User: A phenylalanine sits in a loop at this binding site, near a tryptophan and several arginines. The target is a Poaceae protein containing the first OB fold domain of the replication protein A 70 kDa DNA-binding subunit B/D.

Target sequence: MTYKKIRQLTTFGQSWNIKVRVIRIWESINFATDELMSLDMILMDEQGDTIRATIWKNLIDSYKPKIIEGSIYALSNFKVQEDARYHPVKNIFKVVFVYNTNVQALDADLVNFKKYYFEFASRDTLLERKNIDKQC

Starting minibinder, 63 residues: QSFYEYLLYNFEIYDSFYNAVSDYKQSGGSDATKKELIKKFAKYYKLDPKEVKKLFEEFLKKQ

Here is the predicted structure of the unmutated complex.
């Protein structure tokens, strides 16, 4: 099975398979109604590229137990959609889980990931966190 | 520690804040709507309304 890089993802592709670290995972809540909307993540591949991923509320119970922040997974069978908000990462696309999205835990020794650098998209990149060796 | 750095540490709050600003701007909302959003947001997350307002208006300029 051949892995794609995050930068290769498009809205027209199918049968995507990517290797990613889940560098952040959080619940997206409508604060006005106190309603849980989705479970969202920042995914980072071995190249250091990042992408947001969304699990809509009807799928959370199926996937939340499988996903641990900081762990590494092979993800397949997901949709790629445009995300015009560029938030919290600078990527025009996002990953959207579907009912048959496959999540397979991978051994950290089989992959070469950077720690957790990502860039926020706002306030001229409000707190740009590039590579540690770049600092500031 | 700055208020903005606090939000980055708390991705749930940061994402919720960013979405509120974006939806408000896209909707062409009124000043009254903005004041109510800031008040509700600050109350929900137990934040200083003055800091929320300051950052909200700063984000509006950037988006």
């Amino acid at each position: 099975m051949t892995y794609k890089k995050i930068r290769q993802l498009t809205t027209f592709g199918q049968s995507w398979n990517i290797k990613v670290r889940v560098i952040r995972i959080w619940e997206s809540i409508n604060f006005a109604t106190d309603e849980l909307m989705s479970l969202d993540m920042i995914l980072m591949d071995e190249q250091g590229d990042t992408i947001r991923a969304t699990i809509w509320k009807n799928l959370i119970d199926s996937y939340k137990p499988k996903i641990i922040e900081g762990s590494i997974y092979a993800l397949s069978n997901f949709k790629v959609q445009e995300d015009a908000r560029y938030h919290p990462v600078k990527n025009i696309f996002k990953v959207v889980f579907v009912y048959n999205t496959n999540v397979q835990a991978l051994d950290a020794d089989l992959v070469n990931f950077k720690k957790y650098y990502f860039e926020f998209a706002s306030r001229d990149t409000l707190l740009e966190r590039k590579n540690i060796d770049k600092q500031c | 520690q700055s208020f903005y750095e606090y939000l980055l540490y708390n991705f749930e709050i940061y994402d919720s804040f960013y979405n509120a600003v974006s939806d408000y701007k896209q909707s062409g909302g009124s000043d009254a709507t903005k004041k109510e959003l800031i008040k509700k947001f600050a109350k929900y997350y137990k934040l200083d309304p003055k800091e929320v307002k300051k950052l909200f208006e700063e984000f509006l300029k950037k988006q």

How do they meet?

Advisor: The structures and binding changes here are all computed, not measured, and may be mistaken. On binder helix 2, F11 lies against a target patch that includes R24, W26, I42 and P88, while D15 and D23 form salt bridges with target R52 and R85, respectively. The loop phenylalanine, target F31, is surrounded by binder A20 and by K40, F41, Y44 and Y45 from helix 3. Each step mutates the parent sequence, the best design so far.

User: What does F11Y/E12R/A20N/K40E do?

Advisor: Computed binding drops sharply, so the parent sequence stays. In the parent, binder F11 and E12 touch target W26, while A20 and K40 touch target F31. The variant cannot be placed reliably. Reversing two charges and adding polarity beside aromatic rings may be costly, but no single mutation can be blamed.

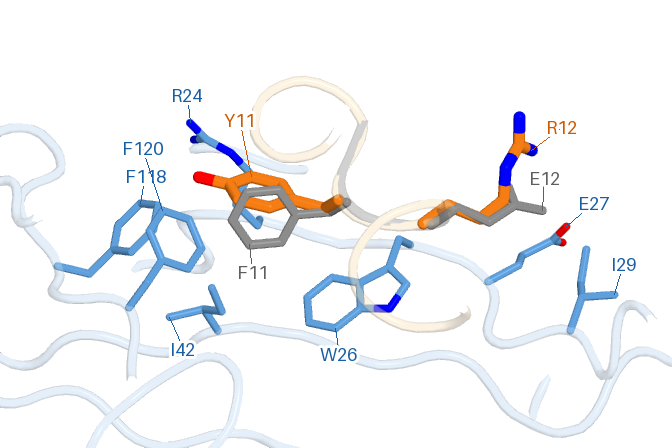
F11Y/E12R overlaid on the parent's pose near target R24, W26 and I42, with old side chains gray, new ones orange and target residues blue. Each close-up shows one of several predicted models, with close polar atoms joined by dashes; a bond that most other predictions lack is treated as absent in the text.

User: What about L8K/S16N/A20L/Y44R?

Advisor: Computed binding goes up, and this becomes the parent sequence. The binder shifts. Where S16 only grazed the target, N16 hydrogen-bonds to the backbone of target E27 and I29 and touches F31; its longer amide plausibly reaches the strand better. Binder L20 offers target F31 a larger hydrophobic surface, and R44 trades a hydrogen bond to target D34 for contact with I29. On helix 1, K8 loses a faint contact with target F120. Binder L37 and K40 also gain contacts at the target's F31 loop. The four mutations' contributions cannot be separated.

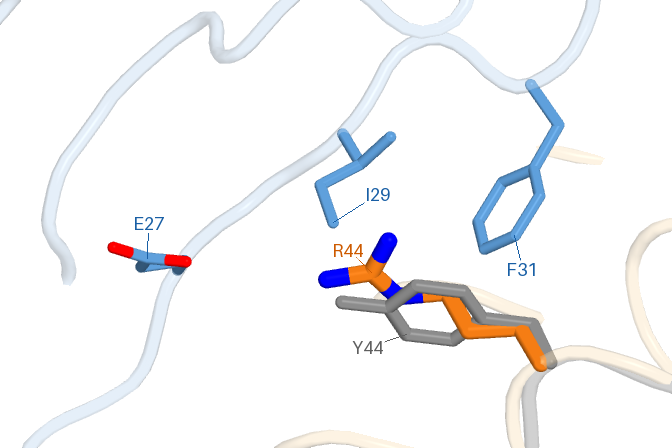
Y44R beside target E27, I29 and F31, with the old binder overlaid on the new pose.

User: And K8N/N16E/Y18M/R44M?

Advisor: It sends computed binding far down and is dropped. No dependable pose emerges. Binder Y18 had rested against target R85 and Y86, and R44 against target I29 and F31. At binder position 16, glutamate cannot donate a hydrogen bond as asparagine does, which may weaken the link to the target backbone.

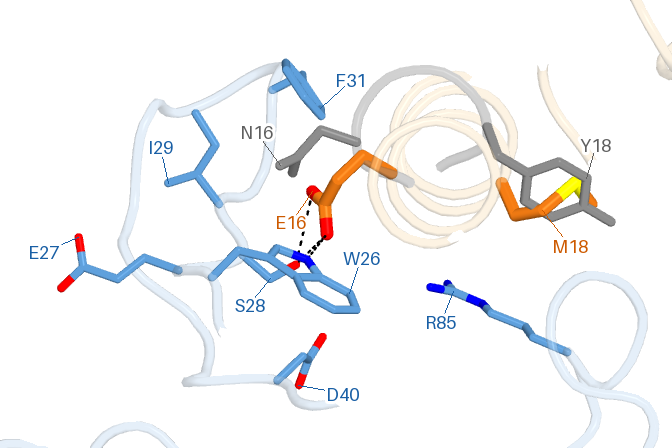
N16E/Y18M with target E27, I29, F31 and R85.

User: How does Y14K/N16D fare?

Advisor: Computed binding falls steeply, leaving the parent in place. The variant's position is uncertain. Binder Y14 has no stable contact in the parent, so suspicion falls on N16D: aspartate keeps the shape but loses the donor and could repel the target's backbone carbonyls. An effect of the new lysine remains possible.

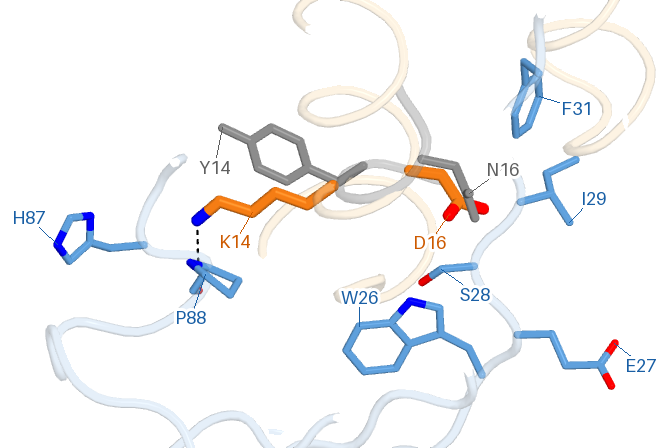
Y14K/N16D with target E27, I29, F31 and H87.

User: What happens with D15T/F41Y?

Advisor: Computed binding goes down, and neither mutation is kept. In a shifted pose, binder T15 retains the hydrogen bond to target W26 but loses the salt bridge to R52. Binder Y41 touches target F31 as F41 did. The lost bridge is the likelier cause, even though threonine removes a negative charge close to target D40.

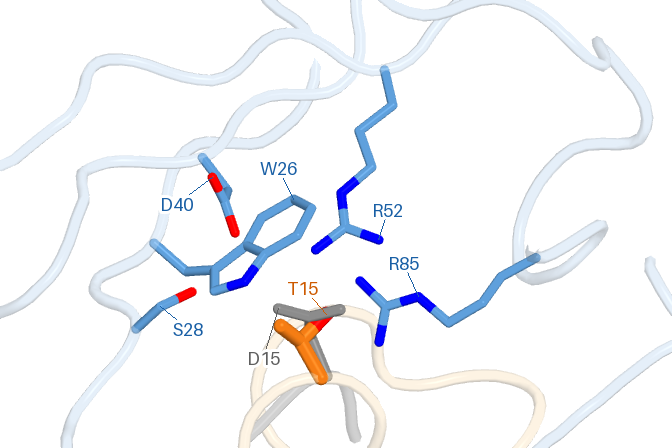
D15T among target W26, D40, R52 and R85.

User: And E12D/D15E/Y18F/Y45A?

Advisor: There is a large fall in computed binding, and the parent stands. In it, binder E12 and D15 meet target W26, Y18 hydrogen-bonds to the backbone of target Y86, and Y45 touches target F31. Resizing the acids and removing a hydroxyl and a ring could disturb all of these, but there is no trustworthy pose to check.

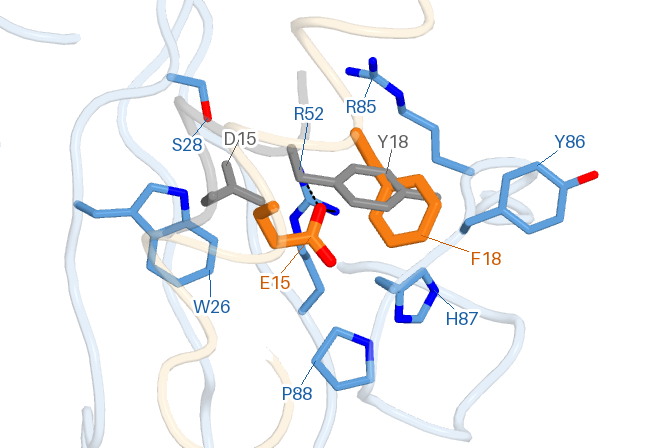
D15E/Y18F near target W26, R52, R85 and Y86.

User: What comes of E12S/N16D/F41V/K62R?

Advisor: Computed binding goes far down, so the set is discarded. The binder finds no clear placement. N16D again removes the amide, while E12S and F41V shrink side chains that touched target W26 and F31, respectively. Binder K62, on helix 4, had no lasting contact.

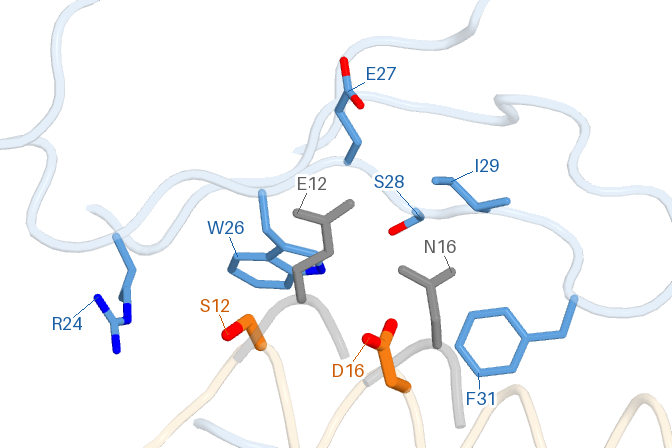
E12S/N16D with target W26, E27, I29 and F31.

User: What does F11P/L37Y give?

Advisor: Computed binding rises, making this the parent sequence. Binder P11 keeps phenylalanine's contacts with target R24, W26, I42 and P88; proline is probably tolerated because it sits at the start of helix 2. On helix 3, Y37 touches target F31, where leucine also reached A32. As the pose shifts, binder N19 gains hydrogen bonds to target S28 and the I29 backbone, and the backbone of binder D15 bonds to target R85. Binder Y18 and Y45 lose contact with target Y86 and F31, respectively. The benefit may lie in this repositioning.

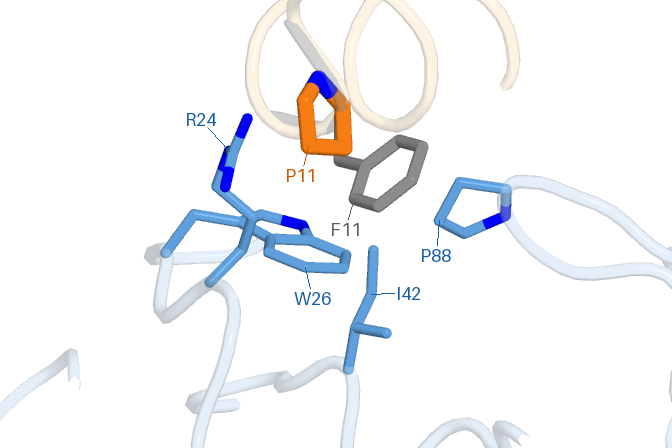
F11P against target R24, W26, I42 and P88, with the old binder overlaid on the new pose.

User: And P11D/Y18E/K40R?

Advisor: Computed binding goes up, and all three mutations enter the parent sequence. Binder D11 gives up contact with target W26 and I42 but forms a salt bridge with R24. Binder E18 adds a salt bridge to target R85, which tyrosine merely touched. Binder R40 loses lysine's bridge to target D34 but hydrogen-bonds to the backbone of A32 as well as F31, and binder R44 now pairs with D34. Better charge matching is a reasonable explanation for the set.

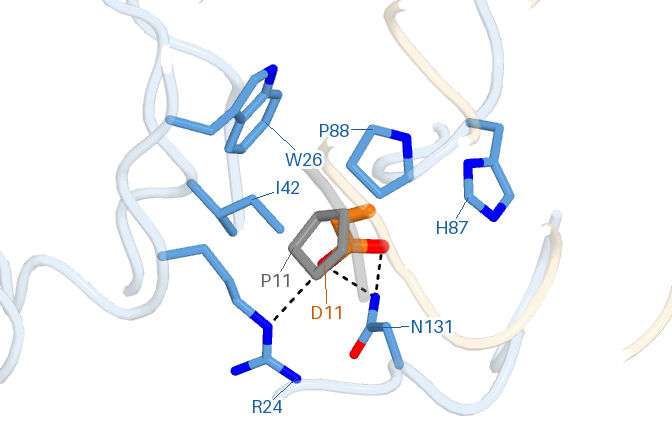
P11D near target R24, W26, I42 and P88.

User: What about Y9L/E18R?

Advisor: Computed binding holds about level, and the parent is retained. Binder Y9 grazed target K130, whereas the L9 backbone bonds to target R123. Binder R18 replaces the salt bridge to target R85 with a like-charge approach, yet bonds to its backbone and touches H87. These gains may offset the loss, so that bridge seems replaceable.

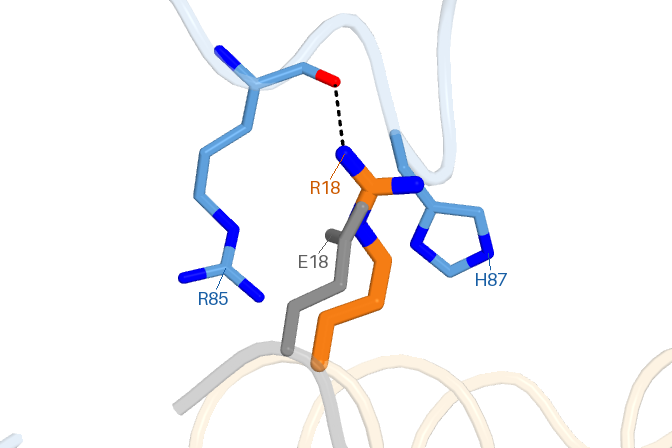
E18R beside target R85 and H87.

User: How does Y14E/R44Y turn out?

Advisor: It lowers computed binding greatly and is not kept. Binder E14 scarcely reaches target H87, where tyrosine rested. Binder Y44 still touches target I29 and F31 but loses the salt bridge and backbone hydrogen bond to D34. Binder N19 also loses its bonds to the target strand, suggesting that the disruption spreads.

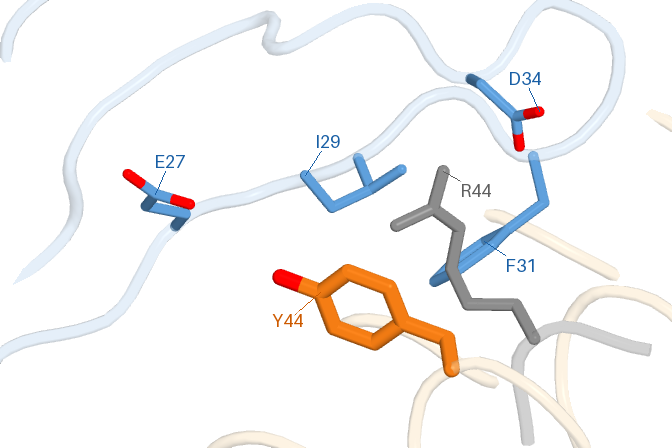
R44Y with target I29, F31 and D34.

User: And Y6F/D15F/L20G?

Advisor: Computed binding plunges, and the parent stays. In a shifted pose, binder F15 touches much of the site but cannot make aspartate's salt bridges to target R52 and R85. Binder G20 loses target F31, and F6 loses target K130. Broad contact apparently fails to repay these losses, and glycine may also loosen the helix.

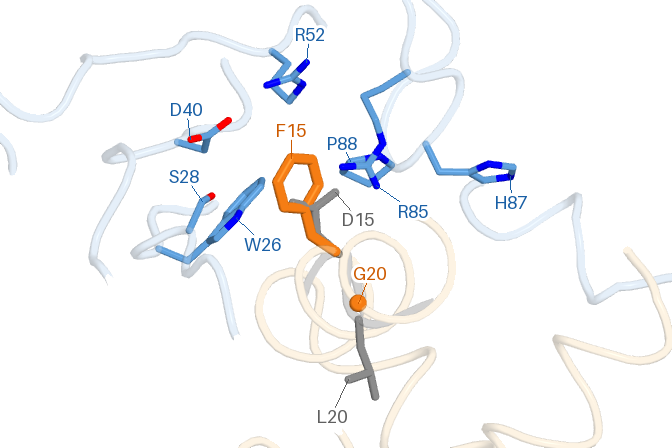
D15F/L20G with target W26, D40, R52 and R85, the old binder overlaid on the new pose.

User: What is the effect of D11Y/E18Y?

Advisor: Computed binding goes down, so the acids stay. The pose moves, with binder Y11 lying against target R24, I42 and P88, and Y18 against target R85. Both salt bridges disappear, suggesting that the acids together suit these arginines better than a pair of rings does.

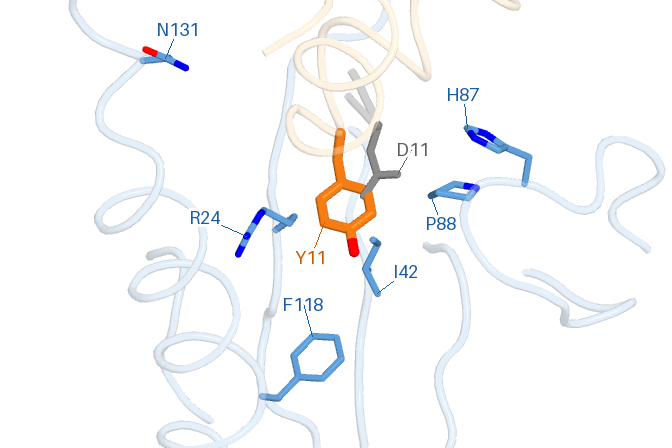
D11Y near target R24, I42 and P88.

User: And D15V/E18Q/D23Q/F41L?

Advisor: A steep drop in computed binding rules it out. As the binder shifts, V15 keeps only nonpolar contact with target W26, and Q18 lets go of target R85. Binder Q23 adds a bond to the target I29 backbone while N19 loses one, and L41 still touches target F31. The missing salt bridges are a plausible cause.

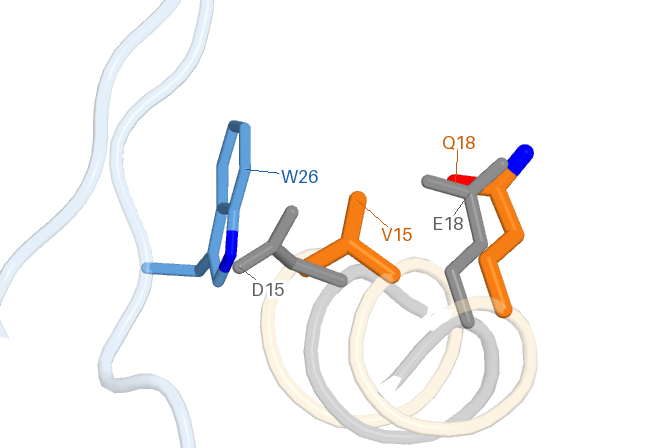
D15V/E18Q with target W26, the old binder overlaid on the new pose.

User: What does Y6H/N10H/E12V/R44F do?

Advisor: Computed binding falls a long way, and nothing carries forward. In the parent, binder Y6 touches target K130, N10 brushes target N131 and E12 meets target W26. Phenylalanine cannot reproduce binder R44's salt bridge to target D34, but without a reliable pose the cause stays open.

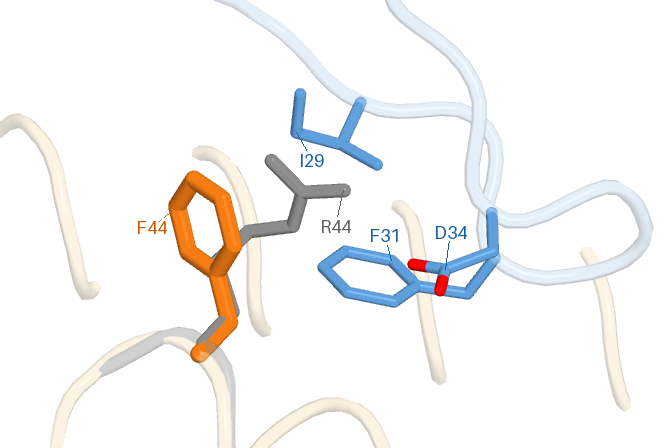
R44F overlaid on the parent's pose beside target I29, F31 and D34.

User: How about Y9L/E12Y/N19F/Y37F?

Advisor: Computed binding is much lower, so the parent remains. The variant has no settled pose. Binder N19 had hydrogen-bonded to target S28, R85 and the I29 backbone, which a phenylalanine side chain cannot do. The mutations at binder E12 and Y37, beside target W26 and F31, may also contribute.

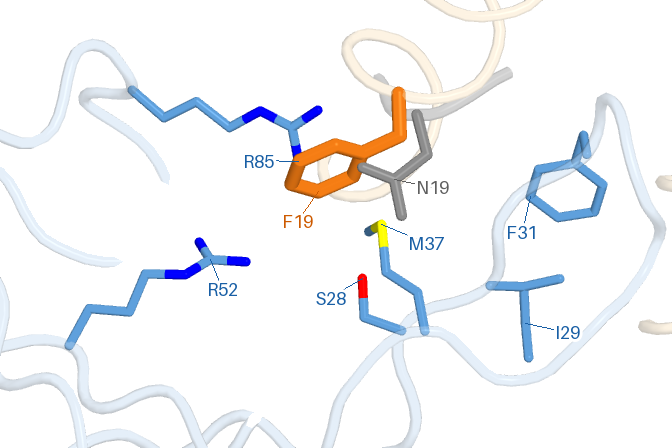
N19F overlaid on the parent's pose near target S28, I29, F31 and R85.

User: And E12I/N19S?

Advisor: This pair takes computed binding sharply down and is dropped. Its new contacts are uncertain. Serine may be too short to span target S28, I29 and R85 as binder N19 does, although replacing binder E12 beside target W26 could matter too.

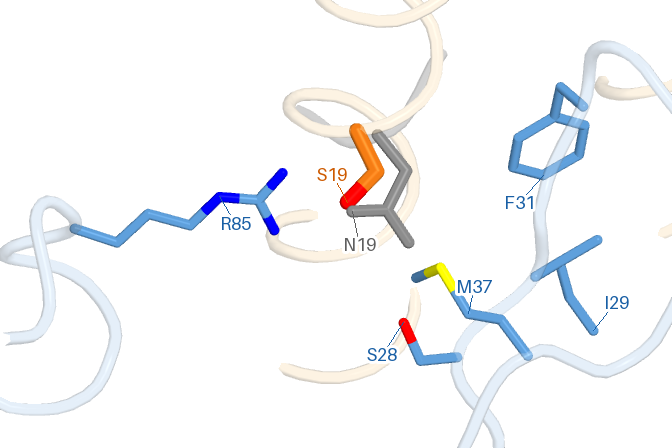
N19S overlaid on the parent's pose with target S28, I29 and R85.

User: What follows from E18F/Y37W?

Advisor: Computed binding drops heavily, and the parent is unchanged. Binder F18 only skims target R85, without the salt bridge. Binder W37 keeps tyrosine's contacts with target F31 and A32, but binder N19 and R44 lose bonds to the target backbone. Since E18R gave up the same bridge with little net change, these wider losses may be important.

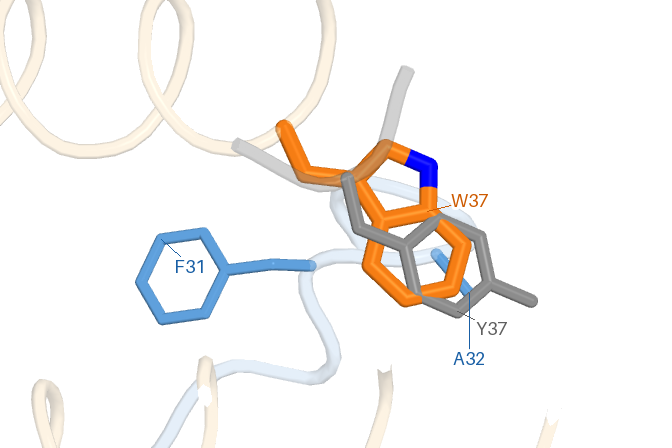
Y37W against target F31 and A32.

User: And D11N/E12P/D15E/R44A?

Advisor: Computed binding goes far down, and the variant is set aside. No credible pose is available. D11N and R44A remove the charges that paired with target R24 and D34, D15E lengthens the acid bridging target R52 and R85, and E12P may distort the helix beside target W26. Any of them could contribute.

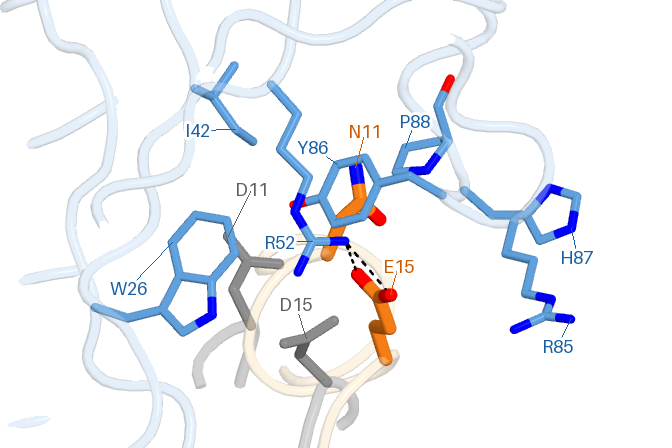
D11N/D15E with target W26, R52, R85 and P88.

User: Which design comes out best?

Advisor: The one carrying L8K/F11D/S16N/Y18E/A20L/L37Y/K40R/Y44R relative to the start. Its computed binding is far higher, and its interface is predicted with confidence.

Final sequence: QSFYEYLKYNDEIYDNFENLVSDYKQSGGSDATKKEYIKRFAKRYKLDPKEVKKLFEEFLKKQ

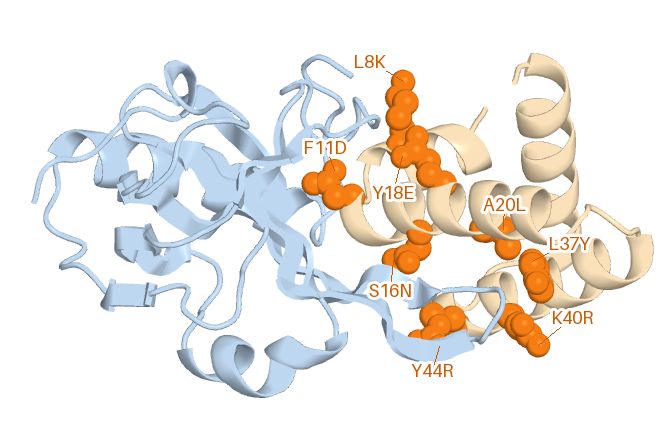
The whole final complex, with the target pale blue, the binder pale orange and side chains that differ from the start as orange spheres.

User: What does this target want from a binder?

Advisor: The predictions favor acids on helix 2 facing the target's arginines: D11 for R24, and D15 for R52 and R85, with E12 and D15 resting against target W26. Binder E18 also pairs with target R85, though arginine there is tolerated alongside Y9L. Asparagines at binder positions 16 and 19 supply amides that hydrogen-bond to the target strand from E27 to I29.

Around target F31, they favor hydrophobic or aromatic side chains, as in binder L20, Y37 and F41. Arginines at binder positions 40 and 44 add bonds to the nearby target backbone and a salt bridge to target D34.

They disfavor designs with an acid at binder position 16, a replacement for D15 or N19, glycine at 20, or an uncharged residue in place of R44. Because every step combines mutations, these preferences for individual positions remain inferences.